Designing a nanobody against regulator of G-protein signaling 1

The target was regulator of G-protein signaling 1 from the snake family Elapidae, and the sequence used may cover just one domain. Proteins of this kind help switch off G-protein signals.

Target sequence: FGTHCFWYSSYLLEPINYEQREAFREFLKSEFSDENIEFWLACEDYRKTQADCLHSKAEKIYQEFVKLDAKKQVNIDFHVRKSVAKKVQDPTPSSFDEVQRLIYVLMERDSYPRFLKSQHYHNLLNKVQSNCLK

Starting nanobody: QVQLQESGGGLVQPGGSLRLSCAASGSIGRILNMGWYRQAPGKQREPVAISNSAGITKYAEPVKGRFTISRDNAQNKVYLQMNSLKPEDTAVYYCWLLLLLDLERSWGQGTQVTVSS

The predicted pose of the binder on its target:
Amino acid sequence: FGTHCFWYSSYLLEPINYEQREAFREFLKSEFSDENIEFWLACEDYRKTQADCLHSKAEKIYQEFVKLDAKKQVNIDFHVRKSVAKKVQDPTPSSFDEVQRLIYVLMERDSYPRFLKSQHYHNLLNKVQSNCLK
Amino acid sequence: QVQLQESGGGLVQPGGSLRLSCAASGSIGRILNMGWYRQAPGKQREPVAISNSAGITKYAEPVKGRFTISRDNAQNKVYLQMNSLKPEDTAVYYCWLLLLLDLERSWGQGTQVTVSS
């Protein structure tokens, strides 16, 4: 594999590069799975939430991503979904950590290998190579 | 090990219908997703339809309103009803599934669908 400056290392674990994240988001959208990265990012933001806002934010994440008729439902099994529903009733900063990890692993093992073979990724590589030379 | 077997492909005239079927066998655990991809000659595989474990379905824009995915969780089967077929739908259709424990997709052998006048 061609090792380029920044891009090869743990891209999915390097959340601050907007272009890299957006290319992956667009790839996920083309595969009907962009709710996964949206959920992951919402959980990152949730972990930084002040204690007096935890309950309202946890409920919002549950309604948008987890309940059975959620508009952006993430794909988790019944037992995980039931566990999250219980945790949202008395939430802590870590209430979504387990399910966030499951969704991260899903993206890393399922979506990310295909992203690396996609046109989205090749277009990003051209941009990174140009910027790296600067 | 999970094996996937597609059936129901064939030659059909424009405007016709086909129903694809896919059966999963072997060491099957909990299934998270099942779905269909297709690959036309000289093109990359592209998603067609997905059904998650809660029965939520999504479709690629070119097939919305014409194709319907369904799944039978008890028998580990997924189906693709294809109506109003067009020459642009000509491709090898692959079923796939994603198991909870593996988090890697298993793919079928593919079934040819040819739409021509």

The site on the target combined helices and loops from three stretches of the chain: one around Glu31, Phe32 and Glu35, one from Leu68 to Arg81, and a helical stretch from Leu102 to Arg114. Residues are numbered sequentially along each chain, with no antibody numbering scheme. Nothing was measured: every structure and outcome here is a computational prediction. A script chose the edits and applied them to the best design so far, beginning with a nanobody that could not be placed reliably on the target.

1. L101P/D102E ranked far better than the starting nanobody and became the best design so far. Both edits lay in the binder's CDR3 loop, and with them the nanobody took up a credible position on the target. Yet its new Pro101 and Glu102 only grazed target Arg109, so direct contacts did not explain the gain. Proline restricts the backbone and may have favored a suitable loop shape, but the effects of the two edits could not be separated.

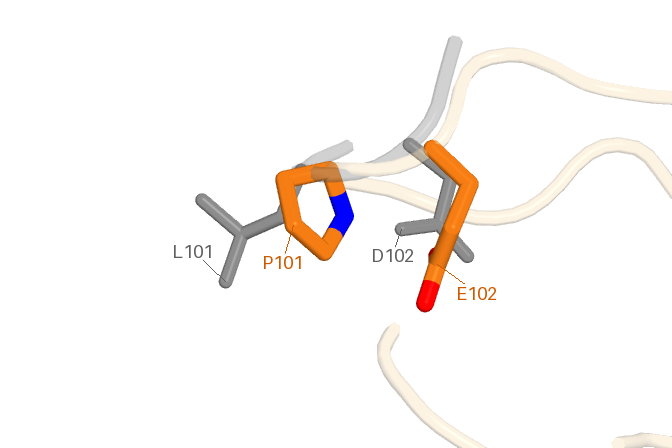
The L101P/D102E edits, with old side chains in gray and new ones in orange; target residues, blue in close-ups, are too distant to be drawn here. Dashes in these pictures mark polar contacts in a single prediction; only those that persist from model to model count as bonds in the text.

2. L32M, in CDR1, decreased predicted affinity and was dropped. The binder's Leu32 had rested against target Asn75, Ile76 and Leu106. Methionine kept only Asn75, adding a hydrogen bond to it through the backbone, and binder Ser53 also bonded to that asparagine. The new polar contacts apparently did not make up for losing the fit of a branched leucine against the nonpolar Ile76 and Leu106.

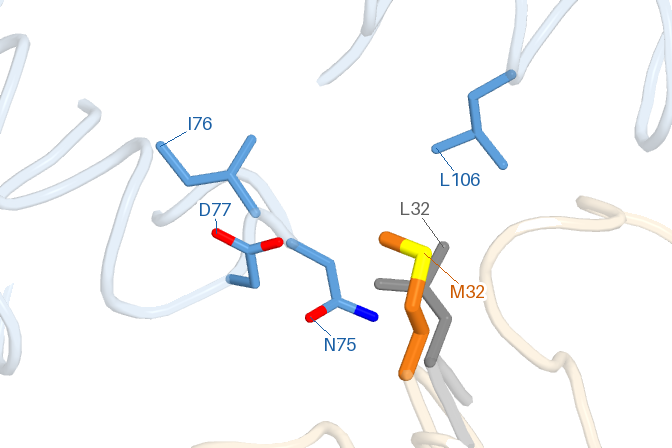
L32M beside target Asn75, Ile76, Asp77 and Leu106.

3. S53I/Y59W/L98F/R105A scored far below the best design so far, with no dependable binding position. Beforehand, the binder's CDR2 residues Ser53 and Tyr59 had made only light contact, with target residues 75 to 77 and Phe32 respectively. In CDR3, Leu98 had leaned on target Asp110 and Arg105 had formed a salt bridge with it. Removing that charge pair while enlarging three other side chains was plausibly too disruptive, though no single edit could be blamed.

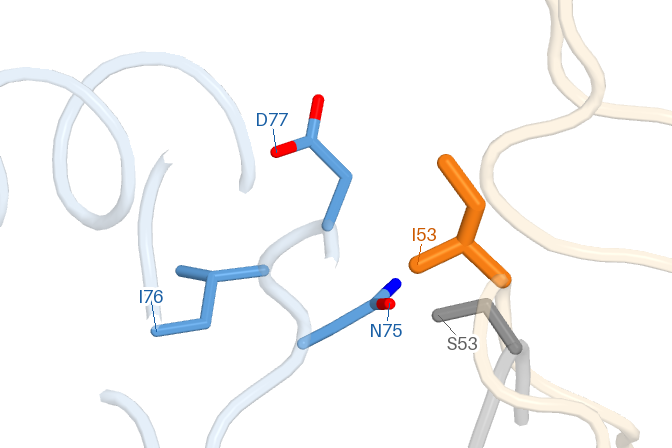
S53I with target Asn75, Ile76 and Asp77.

4. R105G ranked worse, so the arginine stayed. Binder Arg105 had lain against target Asp110 and Arg114, pairing with the former's negative charge, whereas glycine hardly reached Asp110. The hydrogen bond from framework Tyr37 to target Glu31 also disappeared. New contacts from binder Leu32, Leu98 and Glu102 to target Asp77, Leu106 and Arg109, respectively, did not compensate. The arginine's salt bridge and packing seemed worth more than any repulsion from the positive Arg114.

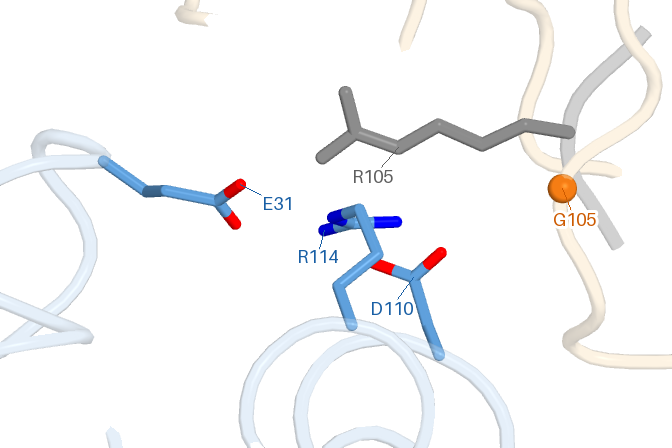
R105G with target Glu31, Asp110 and Arg114.

5. With Y59F/L103K, predicted affinity decreased sharply and the nanobody could no longer be placed with confidence. Binder Tyr59 had merely brushed target Phe32, while Leu103 in CDR3 had nestled against target Val105, Leu106 and Arg109. Lysine would bring a positive charge to a greasy patch bordered by an arginine. That made L103K the likelier cause, although it was not tested alone.

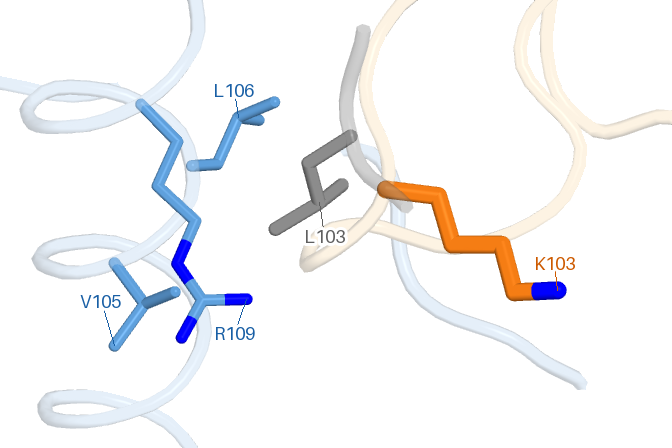
L103K near target Val105, Leu106 and Arg109.

6. L32Q scored below the best design so far. Like methionine, glutamine at this CDR1 position stayed against target Asn75 but gave up leucine's contacts with Ile76 and Leu106. A polar and a nonpolar replacement had now lost the same packing, suggesting that leucine's shape mattered as well as its hydrophobicity.

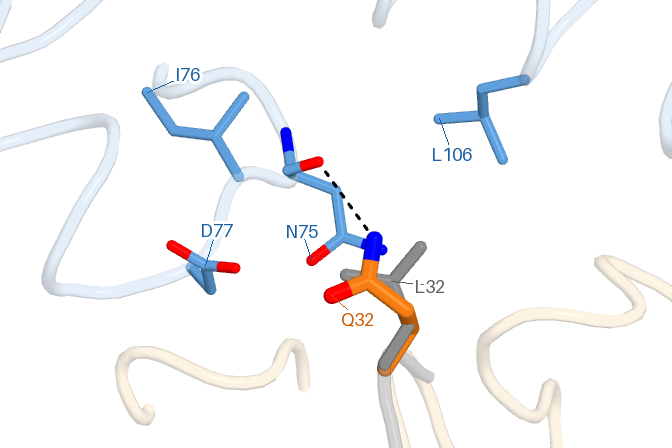
L32Q alongside target Asn75, Ile76, Asp77 and Leu106.

7. R30A left predicted affinity essentially unchanged and was not adopted. Arg30 in the binder's CDR1 had formed a salt bridge with target Asp77, and alanine made no lasting contact in its place. A charge pair can contribute little when water solvates the separated partners nearly as well, which may have been the case here.

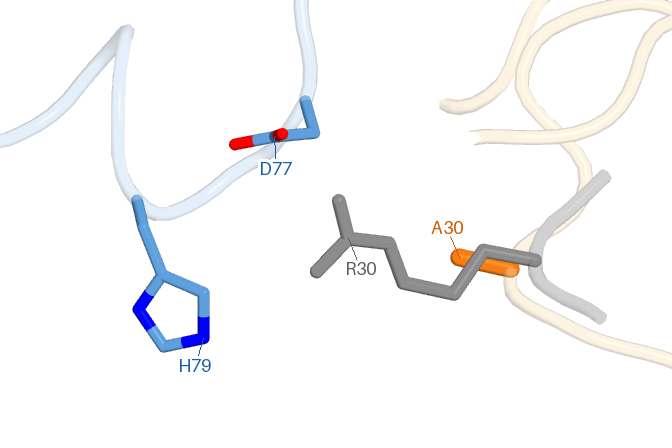
R30A with target Asp77 and His79.

8. L32D ranked far worse, leaving the binding position uncertain. Aspartate is short, charged and costly to remove from water, a poor match for the spot where binder Leu32 had met target Asn75, Ile76 and Leu106. Repulsion from the target's nearby Asp77 may also help explain why it fared worse than the neutral replacements.

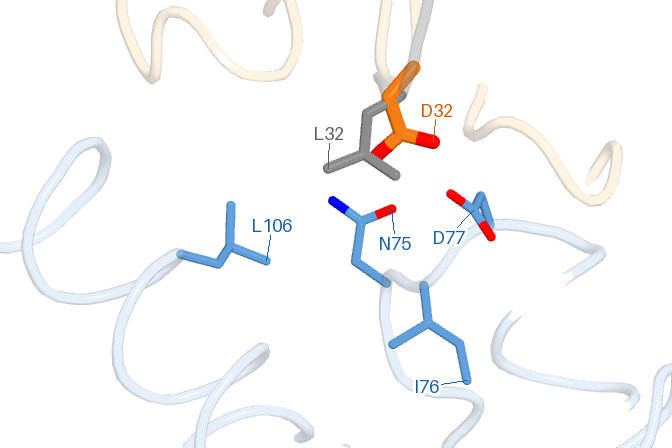
L32D, laid onto the earlier design's pose, with target Asn75, Ile76, Asp77 and Leu106.

9. L32F/Y59I brought a large decrease in predicted affinity. Isoleucine at binder position 59 skimmed the target's Phe32 much as tyrosine had. The clearer change was at binder position 32, where phenylalanine held none of leucine's contacts with target Asn75, Ile76 and Leu106. Its rigid ring may have been too bulky for the space, though a contribution from Y59I could not be excluded.

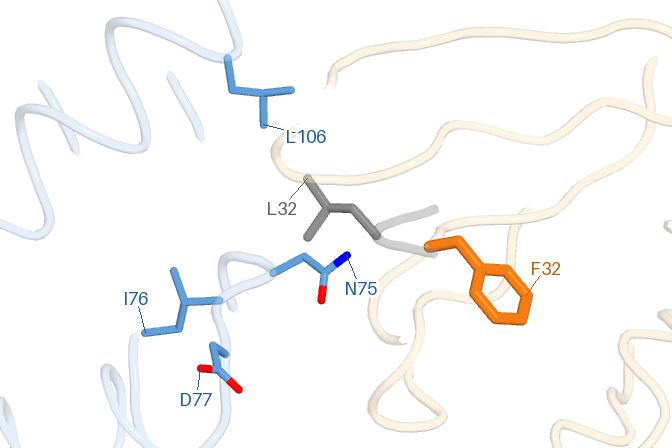
L32F with target Asn75, Ile76, Asp77 and Leu106.

10. A54S increased predicted affinity and was carried forward. Ala54 in the binder's CDR2 had sat just within reach of target Leu68, Gln73 and Arg81. Serine added a hydroxyl that hydrogen-bonded to Gln73 and Arg81, which probably explained the gain: it engaged polar neighbors with very little extra bulk. Elsewhere, binder Arg105 stopped packing against target Arg114.

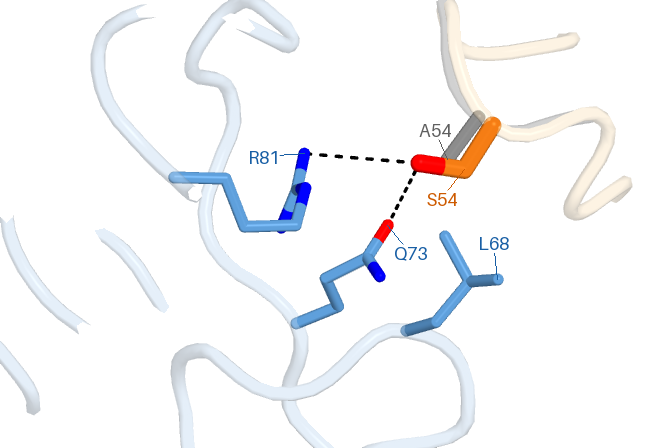
A54S among target Leu68, Gln73 and Arg81.

11. E104T ranked about level with the best design so far and was set aside. Neither glutamate nor threonine at this CDR3 position made a persistent contact with the target, consistent with the loss of a negative charge making little difference.

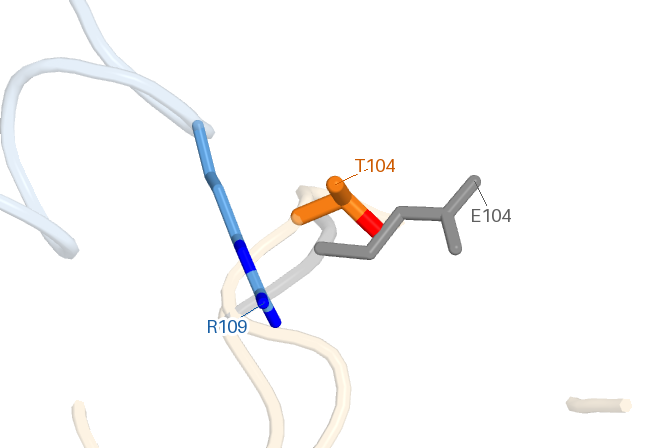
E104T near target Arg109.

12. N33S/Y59W/L99Q/E104T scored above the best design so far and replaced it. In the binder, Ser33 preserved asparagine's hydrogen bond to target Asn75, Trp59 still only grazed target Phe32, and Gln99, like the leucine before it, made no consistent contact. This time Thr104 hydrogen-bonded to the backbone of target Arg109. Packing also shifted: binder Arg30, Leu98 and Leu103 picked up target His79, Leu106 and Leu102, respectively, while binder Leu32, Leu100 and Leu103 let go of target Asn75, Asp77 and Arg109. Since E104T alone had been neutral, the gain presumably came from the other edits or from the combination.

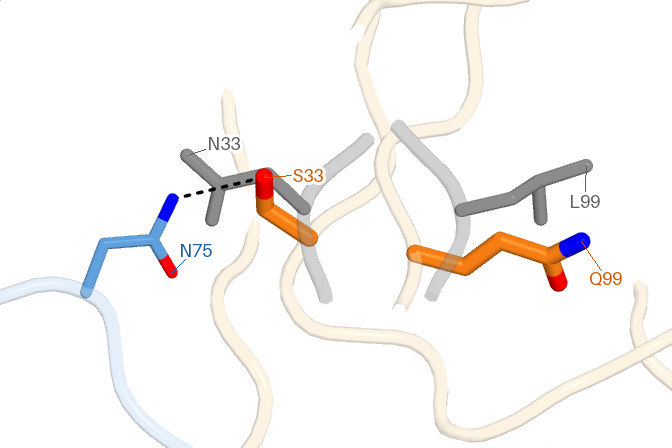
N33S/L99Q with target Asn75.

13. R30L/L32S, both in CDR1, ranked far worse. Binder Leu30 still lay against target Asp77, but lacked arginine's salt bridge and its contact with His79. Binder Ser32 exchanged leucine's packing against target Ile76 and Asp77 for a hydrogen bond to Asn75. The losses spread to the hydrogen bonds from binder Ser53 and Ser54 to target Ile76 and Arg81, and to binder Leu98's contact with target Leu106, although binder Leu103 regained target Arg109. Earlier single edits pointed to L32S as the more probable cause, with the caveat that Arg30 had since gained a contact.

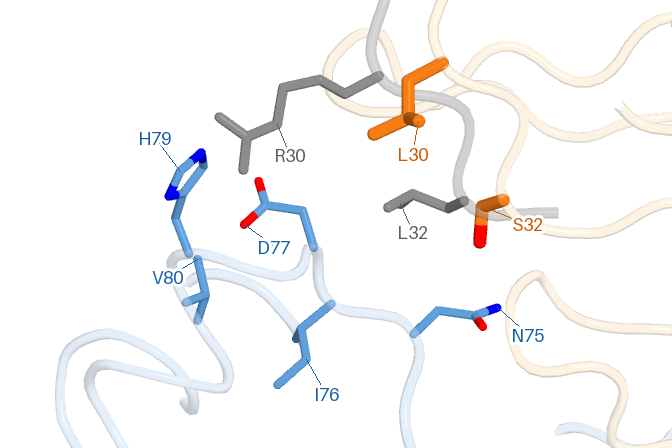
R30L/L32S with target Asn75, Ile76, Asp77, His79 and Val80.

14. Predicted affinity decreased with K58M. Lys58 in the binder's CDR2 had packed against target Phe32, hydrogen-bonded to its backbone and formed a salt bridge with target Glu35. Methionine, similar in length but uncharged, retained only the packing. The comparison suggested that lysine's charged tip was what made the difference at this acidic part of the site.

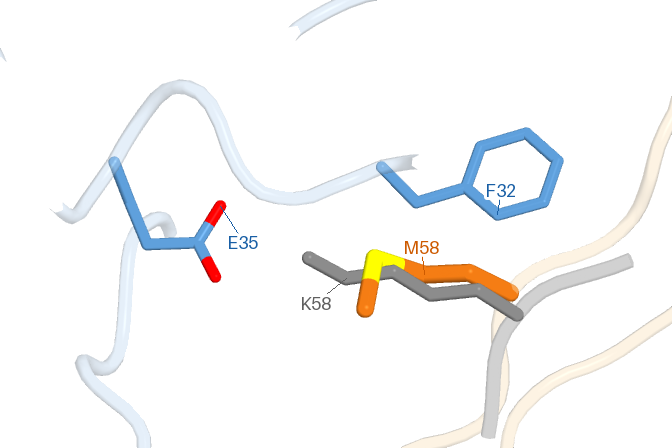
K58M beside target Phe32 and Glu35.

15. S54M/R105Y scored far below the best design so far and yielded no trustworthy complex. Methionine removed the binder hydroxyl that had bonded to target Gln73 and Arg81. Tyrosine replaced an arginine that had held target Asp110 through a salt bridge, packing and a backbone hydrogen bond, while also touching Arg114. Single edits had already supported both original residues, so the loss may have reflected damage to CDR2 and CDR3 contacts at once.

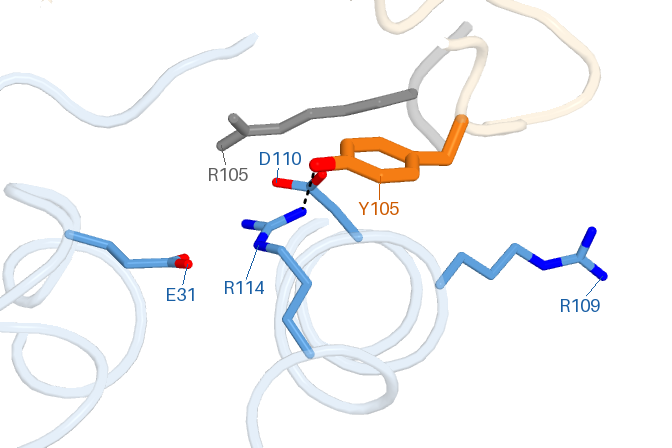
R105Y with target Glu31, Arg109, Asp110 and Arg114.

16. S33N/S53N/P101A/T104R ranked worse and was discarded. Binder Asn33 touched target Asn75 without serine's hydrogen bond, and binder Asn53 lost the bond to the backbone of target Ile76, keeping only faint contacts nearby. In CDR3, Ala101 lost proline's slight touch on target Arg109, Arg104 only brushed Arg109 and Asp110, and the hydrogen bonds to Arg109 from binder positions 102 and 104 vanished. The thinner hydrogen bonding across all three loops was a reasonable explanation, but it could not be pinned on one edit.

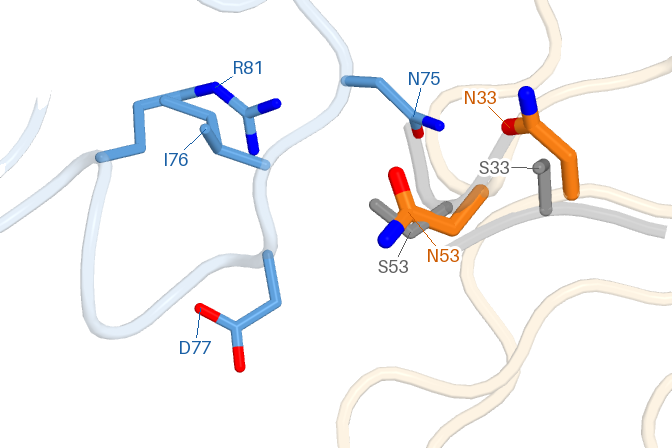
S33N/S53N with target Asn75, Ile76, Asp77 and Arg81.

17. I28V/S33N/L103S/T104P greatly decreased predicted affinity. Binder position 28 had no stable contact before or after, while Asn33 and Pro104 lost the hydrogen bonds to target Asn75 and Arg109. Binder Ser103 gave up all of leucine's packing against target Leu102, Val105 and Leu106, and the CDR2 serines lost their bonds to target Ile76 and Arg81. New packing of binder Leu32 against target Asn75 and binder Glu102 against target Val105 was not enough. As in variant 5, a polar residue at binder position 103 accompanied a large drop, again alongside other changes.

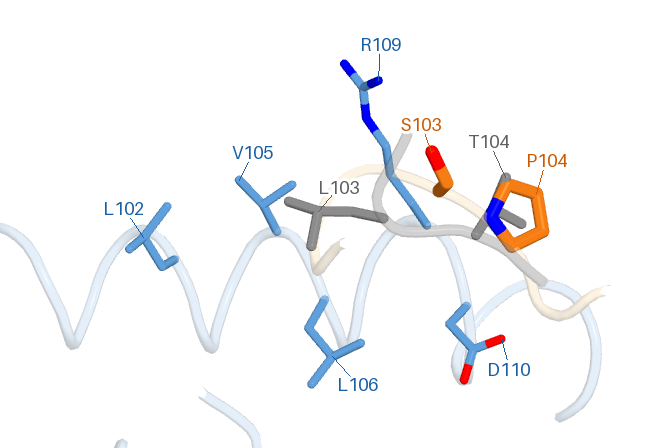
L103S/T104P with target Leu102, Val105, Leu106, Arg109 and Asp110.

18. T104R on its own scored about the same as the best design so far, and threonine was retained. The binder lost its Thr104 hydrogen bond to the backbone of target Arg109, and arginine made only glancing contact with Arg109 and Asp110. That bond therefore seemed dispensable, and the decline in variant 16 probably depended on its other edits.

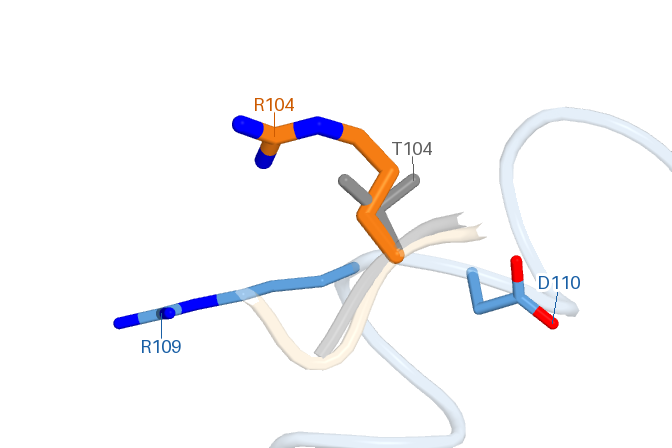
T104R near target Arg109 and Asp110.

The best design overall was variant 12, which carried N33S/A54S/Y59W/L99Q/L101P/D102E/E104T relative to the start. It ranked far better than the starting nanobody, and its interface was predicted with confidence.

Final nanobody: QVQLQESGGGLVQPGGSLRLSCAASGSIGRILSMGWYRQAPGKQREPVAISNSSGITKWAEPVKGRFTISRDNAQNKVYLQMNSLKPEDTAVYYCWLLQLPELTRSWGQGTQVTVSS

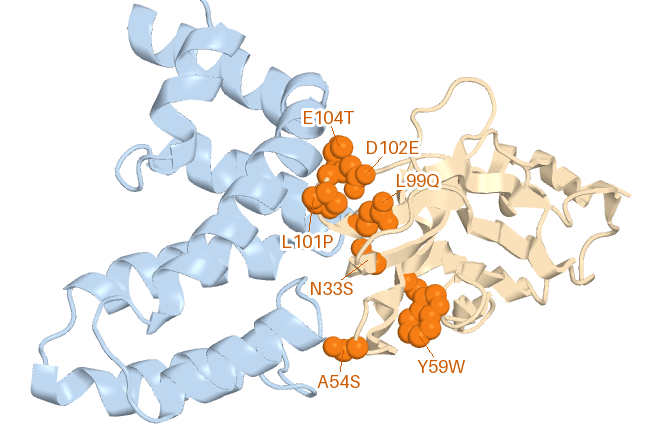
The whole final complex, with the target in pale blue, the binder in pale orange and side chains that differ from the start as orange spheres.

Against this target, the predictions favored leucines facing the nonpolar patches. Binder Leu32, against target Ile76 and Asp77, had the firmest support, since every variant that replaced it ranked worse, whether with a longer, aromatic, polar or charged residue. Binder Leu103 covered target Leu102, Val105 and Leu106, though the evidence for it came only from combined edits. Next to it, Pro101 and Glu102 were strongly favored as a pair, possibly for the shape they gave CDR3.

Around those patches, the predictions favored small hydroxyl side chains and well-placed positive charges. Binder Ser54 bonded to target Gln73 and Arg81, while Ser53 and Ser33, neither tested alone, reached the target's Ile76 backbone and Asn75. Binder Lys58 and Arg105 paired with target Glu35 and Asp110. Unedited binder residues completed the interface, with Tyr37 at target Glu31, Pro47 and Ile50 at target Phe32, and Asn52 and Ile56 at target Gln73. Binder Leu98, changed only in combination, lay against target Leu106 and Asp110.

Binder positions 30 and 104 tolerated the single edits tried, even when a salt bridge or hydrogen bond was lost. For predicted affinity, the changes to avoid in the binder were replacing Leu32, removing the positive side chain at 58 or 105 and, less certainly, making 103 polar or adding bulk at 53 and 54.